Antibody Fv design against a Nostocales helix-turn-helix protein

An aspartate in a loop of the target is the most distinctive residue of this site, with several heavy-chain side chains of the starting antibody gathered around it. The target is a helix-turn-helix domain-containing protein from Nostocales, possibly a single domain of it. All structures and binding effects here come from computation, and none from measurement.

Target sequence: MKVRRIERKEIETPLLPKQIAQAQKNSGKAISEICEAVGFSRTYWYQIVNGREEAIAEETLRKIEEVLDVDFGVSFDD

Starting Fv: VH: QVQLKQSGPGLVQPSQSLSITCTVSGFSLTDYQNHWVRQSPGKGLEWLGVIRRKGSTQYNTPFTSRLSINKDNSKSQVFFKMNSLQSNDTAIYYCARGEGRRSLDMAYWGQGTLVTVSA VL: DILLTQSPVILSVSPGERVSFSCRASQSLANYLHWYQQRTNGSPRLLIKYASKLVDGIPSRFSGSGSGTDFTLSINSVESEDIADYYCQQGVFLPSTFGAGTKLELK

The predicted pose of the binder on its target:
């Protein structure tokens, strides 16, 4: 019988809020359009781009990258 | 293997247009962004613009009025056009691709196209 | 636009010596700094991505370090084939920008 513990891996991305903000500006897409496509509120969007979120899920980041067609250079392959 | 092949060098008269075709192989333009960079004695390496996977473009600010990048995914070709060339536009022009689909670490470069704008 | 300042303009070294190239950014890049080699008549060749990650197929004598605003490319034992110009590039914000380069030559 095995006992399983689940651990989380996090990496520092200090520029990510600014990168996401620039990507939205460059895309020409409205913030509401992005939020609808990714599946979160405009309030959460502003928490992300203002650097107020302590962390975001990788799944959320990859959805943002797909909608904005940008690679933010975040990789867990170390 | 990934390759980017550019149309040959050109001599351009002042105020004329420059057209370069970048033909890619080993990957699909529906999967990767295509970037353009020039290299001149005056300004060195200078990023000019990008055409994205779905066809949207972004140009470096000084070039927005005279640069046009288009592509034909089925022919694996990217078309770079710049209008109103002057002598300081003399440079080697490159098409390039990042290692990732949308990344800026340019792992693959065309051979370059020398463009000379006569005085 | 983010300014990248490379120093020195020219490095003159003997074969087998260790050499270091400096790149300084006008604002923090975190690790979004890439290094290129360009030989005479050649296209730029990506050496190091994300400050310190060696690109597949690049000799292990090349290494990169730094983060934020100060970055270093190093060759631990220079070979004659390393004679080239070396450029840094920031890949975090558009427009992407490059340094003016450092020329490596043999004494």
């Amino acid at each position: 019988m095995k006992v399983r513990r689940i651990e989380r891996k996090e990496i520092e991305t200090p520029l990510l809020p600014k990168q996401i903000a620039q990507a939205q500006k460059n895309s020409g897409k409205a913030i509401s359009e992005i939020c609808e496509a990714v599946g979160f509120s405009r309030t959460y969007w502003y928490q992300i781009v203002n650097g107020r979120e302590e962390a975001i899920a990788e799944e959320t980041l990859r959805k943002i990258e797909e909608v904005l067609d940008v690679d933010f250079g975040v990789s867990f392959d170390d | 293997q990934v390759q980017l092949k550019q149309s040959g060098p050109g001599l351009v008269q002042p105020s004329q247009s420059l057209s370069i075709t970048c033909t890619v192989s080993g990957f699909s333009l529906t999967d990767y962004q295509n970037h353009w960079v020039r290299q001149s004695p005056g300004k060195g390496l200078e990023w000019l613009g990008v055409i994205r996977r779905k066809g949207s473009t972004q140009y470096n600010t000084p070039f927005t009025s005279r640069l046009s990048i288009n592509k034909d995914n089925s022919k694996s070709q990217v078309f770079f056009k710049m209008n109103s060339l002057q002598s300081n536009d003399t440079a080697i022009y490159y098409c390039a691709r990042g290692e990732g689909r949308r990344s800026l670490d340019m792992a693959y470069w065309g051979q370059g196209t020398l463009v000379t704008v006569s005085a | 636009d983010i300014l990248l300042t490379q120093s020195p303009v020219i490095l003159s070294v003997s074969p087998g010596e260790r050499v270091s190239f400096s790149c300084r950014a006008s604002q923090s890049l975190a690790n979004y700094l890439h290094w290129y080699q360009q030989r005479t008549n050649g296209s730029p060749r990506l050496l190091i991505k994300y400050a310190s990650k060696l690109v597949d197929g690049i000799p292990s004598r090349f290494s990169g370090s730094g983060s934020g605003t100060d970055f270093t490319l190093s060759i631990n034992s220079v070979e004659s084939e390393d004679i080239a110009d070396y450029y840094c590039q920031q890949g975090v914000f558009l427009p992407s920008t490059f340094g003016a380069g450092t020329k490596l030559e043999l004494k």

Binder residues are labelled VH or VL, and numbering is sequential along each chain. The aspartate is target D69, met by VH Q33, R52, R53 and R102, while VL lies against the helix bearing target L15, K18, Q19 and Q22. Each candidate is made from, and compared with, the best design so far, called the working design.

1. With VL L29→M and Y50→V, computed binding goes down sharply. L29 only grazes target L15, whereas Y50 rests against target G73, a contact the shorter valine may be unable to reach. The candidate has no reliable pose, and neither substitution can be singled out.

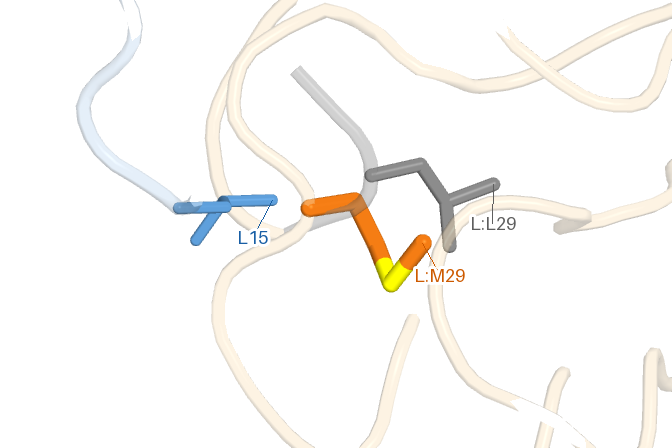
VL L29→M near target L15, with the old side chain gray, the new one orange and target residues blue. Only one of the repeated predictions is pictured each time, with dashes for its possible hydrogen bonds; only those that persist from model to model count as bonds in the text.

2. VL S28→P with Y32→F is far inferior by the score. S28 lies at the fringe of target L15. Y32 covers target Q19, F72 and G73 and hydrogen-bonds to the F72 backbone. Phenylalanine lacks the hydroxyl and proline constrains the loop, so either could matter; the new binding mode is uncertain.

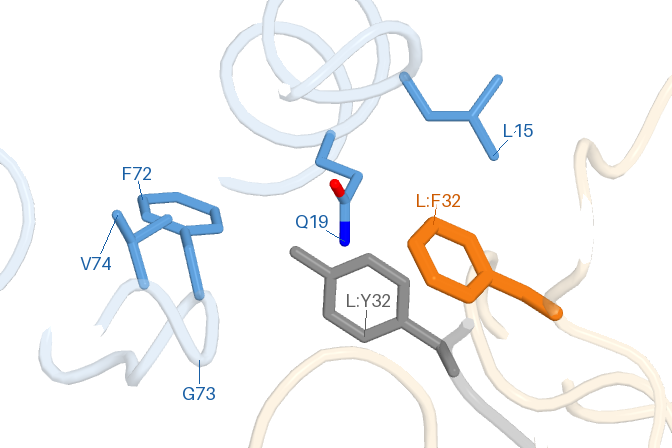
VL Y32→F with target L15, Q19, F72, G73 and V74.

3. VL F93→L makes the Fv less likely to bind, by the model. The phenyl ring lies across target K18, Q19 and Q22. The leucine variant cannot be placed with confidence, but the result suggests that this helix surface needs a broad, flat group more than hydrophobicity alone.

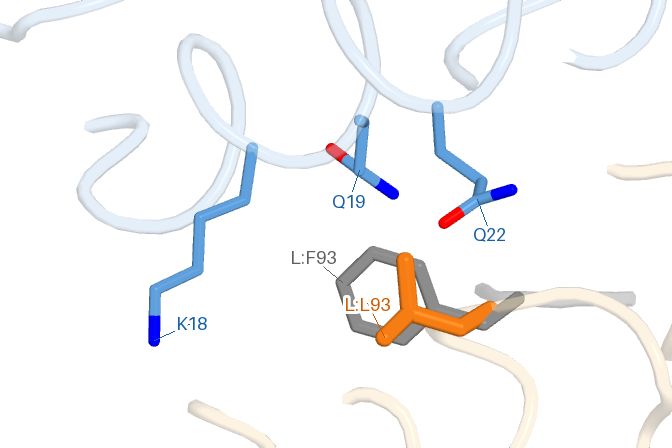
VL F93→L with target K18, Q19 and Q22.

4. Combining VH R53→W with VL F93→Y sends computed binding far down. R53 holds target D69 through a salt bridge and a backbone hydrogen bond, and tryptophan cannot supply the charge. Tyrosine adds a hydroxyl to the ring on target K18, Q19 and Q22. No dependable pose emerges to help separate the effects.

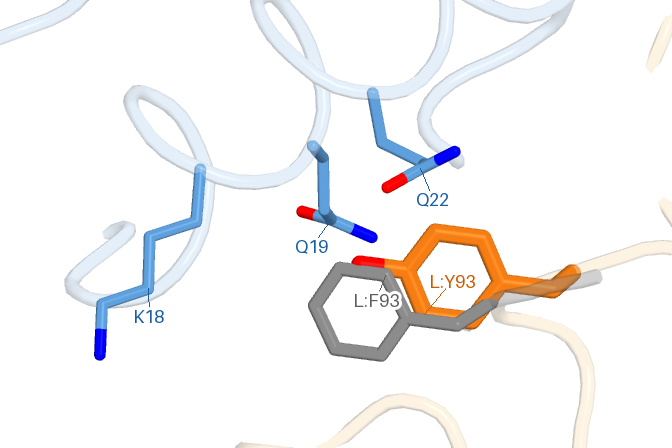
VL F93→Y with target K18, Q19 and Q22.

5. The pair VL A30→L and Y32→I is much inferior by the score. A30 sits against target L15, where leucine may crowd it. Isoleucine has neither the ring nor the hydroxyl that Y32 offers target Q19, F72 and G73. The new contacts are unresolved.

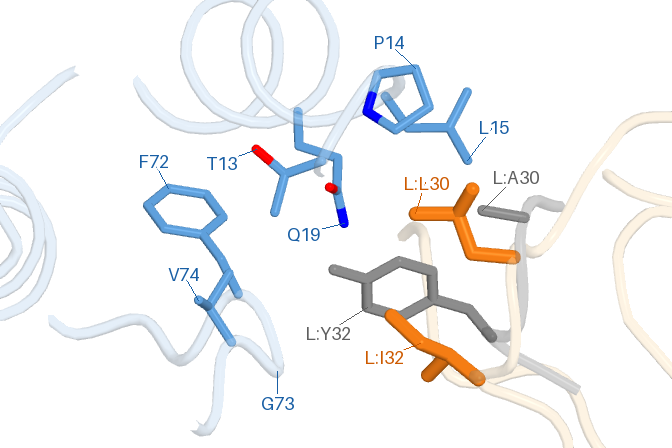
VL Y32→I and A30→L with target L15, Q19, F72 and G73.

6. VL F93→Y alone leaves the Fv far less likely to bind, by the model. The pose is uncertain, but the only addition to the ring on target K18, Q19 and Q22 is a hydroxyl. Together with the leucine result, this suggests a close fit for a nonpolar aromatic ring. It could also account for candidate 4.

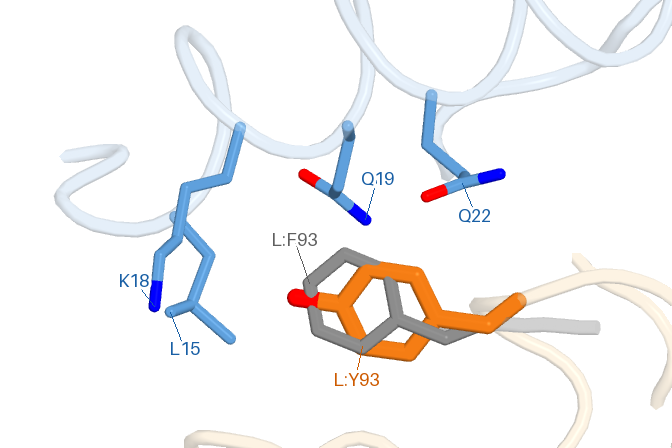
VL F93→Y with target L15, K18, Q19 and Q22.

7. After VH R102→K, computed binding is about level, and the working design stands. Arginine lies along target E65, D69, V70 and D71, forms salt bridges with E66 and D69, and hydrogen-bonds to the V70 backbone. Lysine keeps most of the packing and bonds to the E65 backbone instead, while VH S103 leaves D71. Those particular salt bridges therefore seem dispensable.

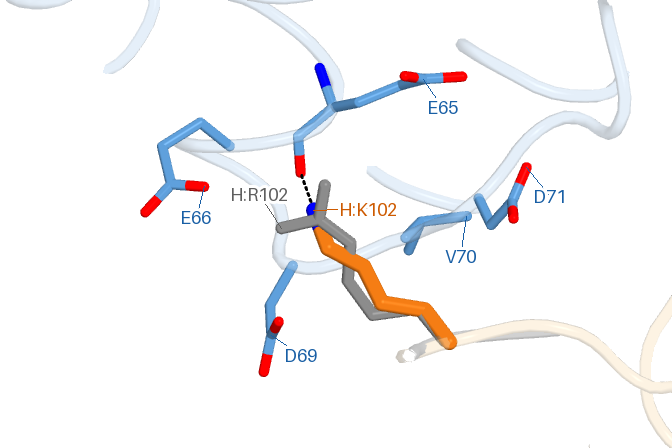
VH R102→K with target E65, E66, D69, V70 and D71.

8. VH R102→P is inferior by the score. It yields no trustworthy pose. Proline gives up the reach and positive charge that arginine and lysine both bring to the acidic patch around target D69, and it may also distort CDR-H3.

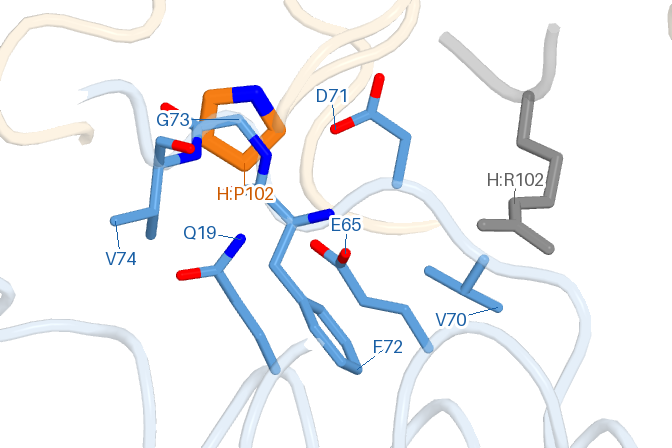
VH R102→P, laid onto the earlier design's pose, with target E65, V70 and D71.

9. Computed binding drops steeply with VL F93→Y and L94→I. L94 hydrogen-bonds to target Q22 through its backbone, which isoleucine could in principle also do, though the new arrangement is unclear. F93→Y causes a large drop by itself, so little is learned about isoleucine.

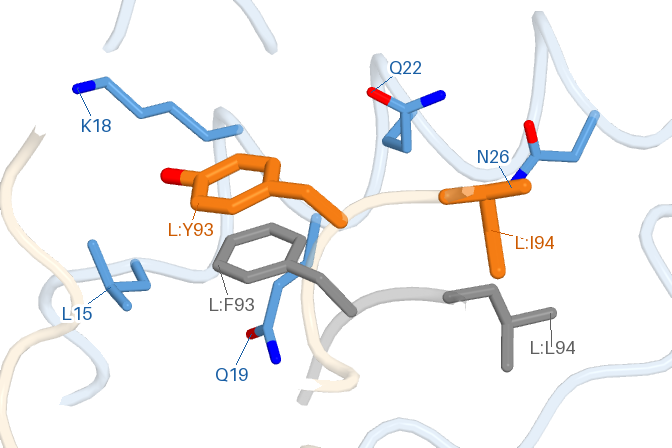
VL F93→Y and L94→I with target K18, Q19, Q22 and N26.

10. With VH R52→G, the Fv is about as likely to bind, by the model, and the substitution is not kept. Arginine presses on target D69 without a salt bridge; glycine hardly reaches it, and VL V92 gains contact with target L15. The arginine apparently contributes little.

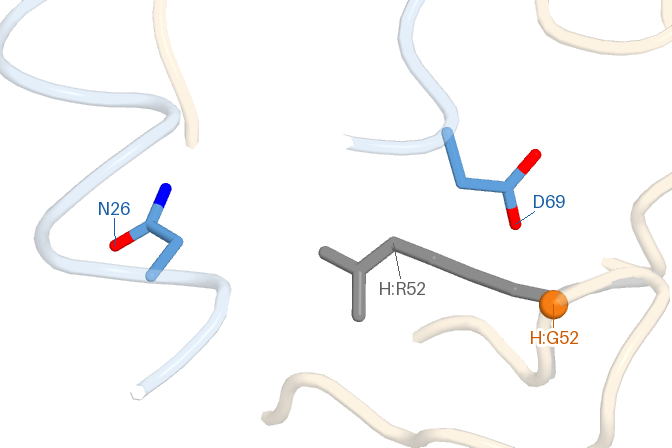
VH R52→G with target N26 and D69.

11. VL L94→A is roughly equal by the score and is not carried forward. The backbone hydrogen bond moves from target Q22 to N26. VL V92 gains packing on target L15 and a backbone bond to Q19, while VL Y32 loses target G73. Position 94 seems to work mainly through its main chain.

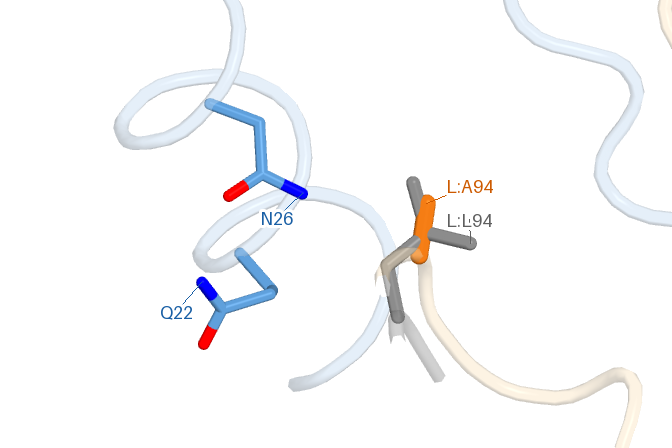
VL L94→A with target Q22 and N26.

12. Under VH R53→L and S103→A, computed binding goes down. Leucine cannot form the R53 salt bridge to target D69, and alanine removes a hydroxyl beside target D71. The lost charge is a plausible cause, but it is not isolated and the pose is doubtful.

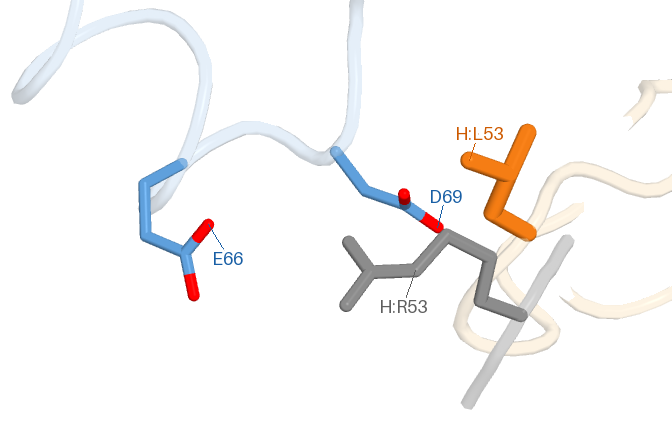
VH R53→L with target E66 and D69.

13. By the model, VH Q58→S is much less likely to bind. Glutamine both lies against target N26 and hydrogen-bonds to it. No firm pose is found for serine, which is polar too but probably too short to bridge the gap.

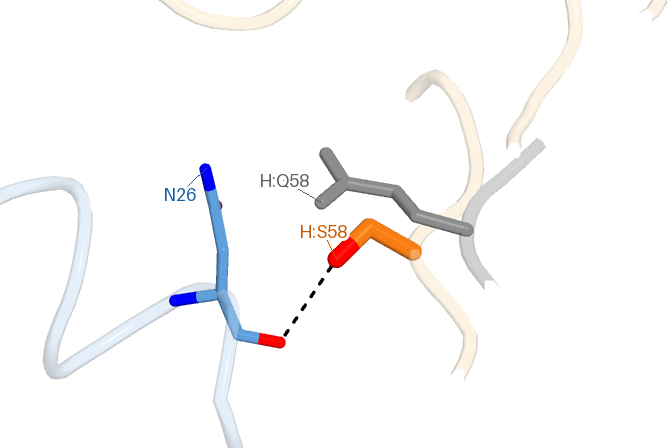
VH Q58→S with target N26.

14. VH R52→W is far superior by the score and becomes the working design. Where arginine meets only target D69, tryptophan spreads over D69, V70 and D71, and the pose shifts. The VH R53 salt bridge moves from D69 to D71, and VH K54 gains packing and a hydrogen bond at target E66. VH Q33 loses its bond to the D69 backbone, and VH R102 its salt bridge to E66. Since glycine is neutral here, the gain probably comes from the broad ring and the rearrangement more than from removing arginine.

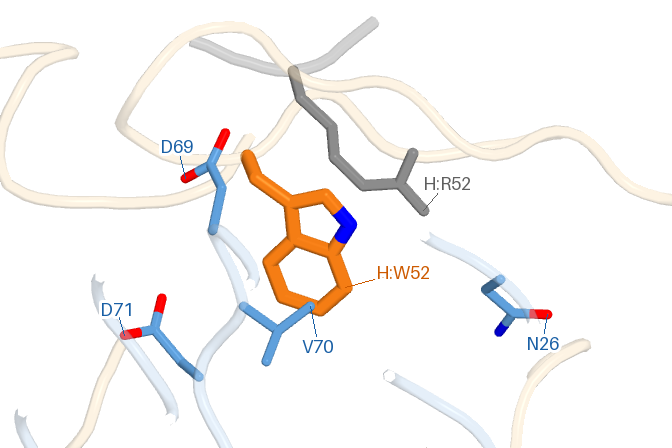
VH R52→W with target N26, D69, V70 and D71.

15. With VH L104→N and VL S28→W, computed binding goes up, and both join the working design. L104 rests on target F72 and G73, whereas asparagine makes no lasting contact. S28 only brushes target L15, but tryptophan covers P14 and L15. VL V92 gains a backbone bond to target Q19, and VL A30 leaves L15. Covering the nonpolar patch may explain the gain, though neither substitution is tested alone.

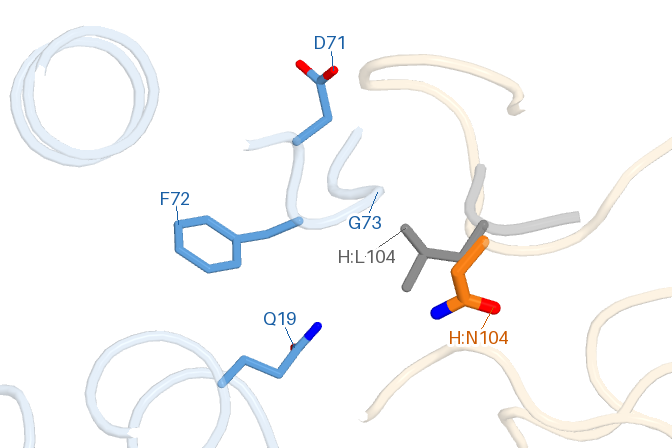
VH L104→N with target Q19, D71, F72 and G73.

16. VH S56→N plus VL Y32→F is far less likely to bind, by the model. S56 fits against target D69 with side-chain and backbone hydrogen bonds; asparagine merely skims D71. Position 32, now on target L15, keeps that contact. The pose shifts: VH W52 loses target D69 and V70, VH R53 loses its packing on D71, and VH R102 gains G73. The contacts point toward position 56, but Y32→F also features in the large drop of candidate 2.

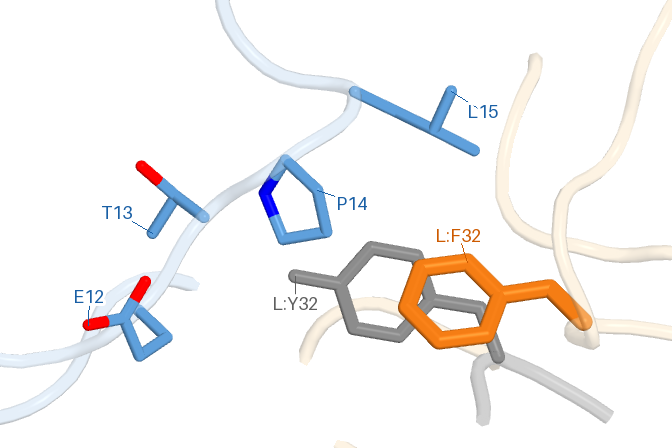
VL Y32→F with target E12, T13, P14 and L15.

17. Computed binding falls a long way with VH D105→A and VL L29→V. Position 105 has no stable target contact before or after, and position 29 stays marginal to target L15, so direct contacts do not explain the result. VH R53 trades packing on target D71 for a salt bridge to E66, and VH R102 replaces R101 beside the like-charged target R62. An indirect change in loop shape is possible.

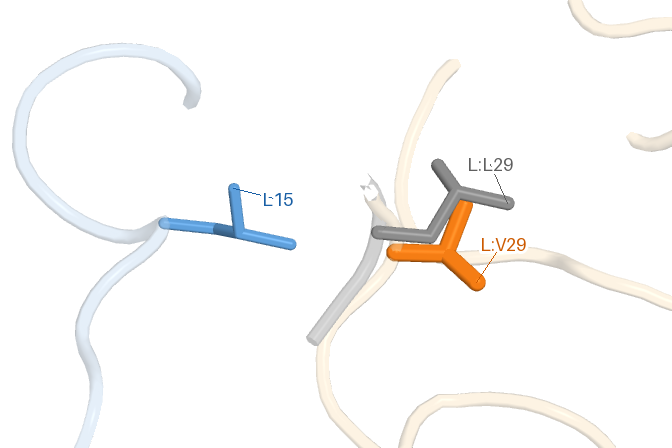
VL L29→V with target L15.

18. VH R102→H is greatly inferior by the score. In this working design the arginine only skirts target G73, S75 and D78. Histidine gains a backbone-to-backbone hydrogen bond with G73, but VH R53 loses packing on target D71 and VH R101 on R62. Taken with lysine and proline in the earlier pose, this suggests that a long, positive side chain helps position the loop.

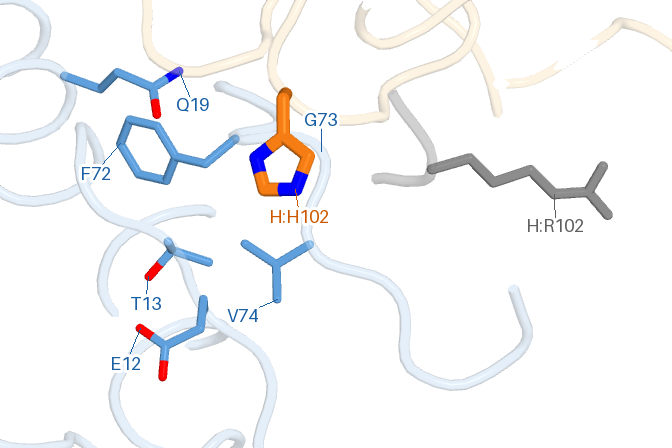
VH R102→H, with the old binder laid onto the new pose, near target Q19, F72, G73 and V74.

The best design overall is candidate 15, carrying VH R52→W, VH L104→N and VL S28→W. It is far superior to the start by the score, and its interface is predicted with moderate confidence.

Final Fv: VH: QVQLKQSGPGLVQPSQSLSITCTVSGFSLTDYQNHWVRQSPGKGLEWLGVIWRKGSTQYNTPFTSRLSINKDNSKSQVFFKMNSLQSNDTAIYYCARGEGRRSNDMAYWGQGTLVTVSA VL: DILLTQSPVILSVSPGERVSFSCRASQWLANYLHWYQQRTNGSPRLLIKYASKLVDGIPSRFSGSGSGTDFTLSINSVESEDIADYYCQQGVFLPSTFGAGTKLELK

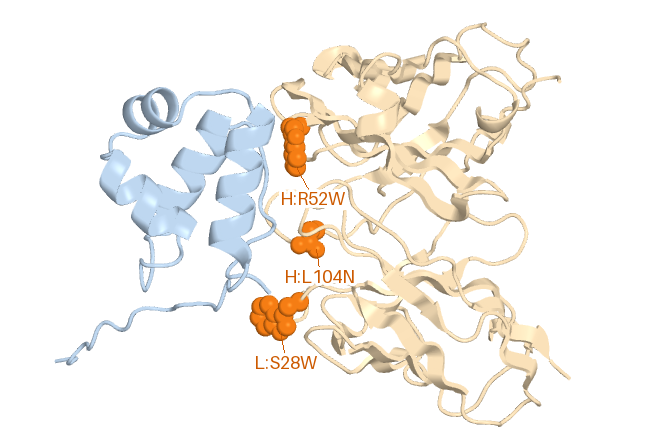
The whole final complex, with the target pale blue, the binder pale orange and side chains that differ from the start as orange spheres.

At the target's D69–D71 loop, the predictions favor a broad aromatic ring at VH 52 and hydrogen bonds to D69 from VH 54–56, with a small serine at 56. Positive side chains meet the surrounding acids in the final model: VH R53 pairs with target D71, VH K54 with E66, VH R101 with E65 and VL K53 with D78. Arginine suits VH 102, where lysine is tolerated in the starting pose.

Along the target's helix, the predictions favor phenylalanine at VL 93 and the reach of glutamine at VH 58 for target N26. VL 92 and 94 supply backbone bonds to target Q19 and Q22. Tryptophan at VL 28 over target P14 and L15, and the tyrosines at VL 32 and 50, look worth keeping, though the evidence comes only from paired substitutions.

The substitutions to avoid, on predicted binding, are leucine or tyrosine at VL 93, serine at VH 58, and proline or histidine at VH 102. Removing the charge at VH 53 or changing VH D105 and VL L29 together also appears risky.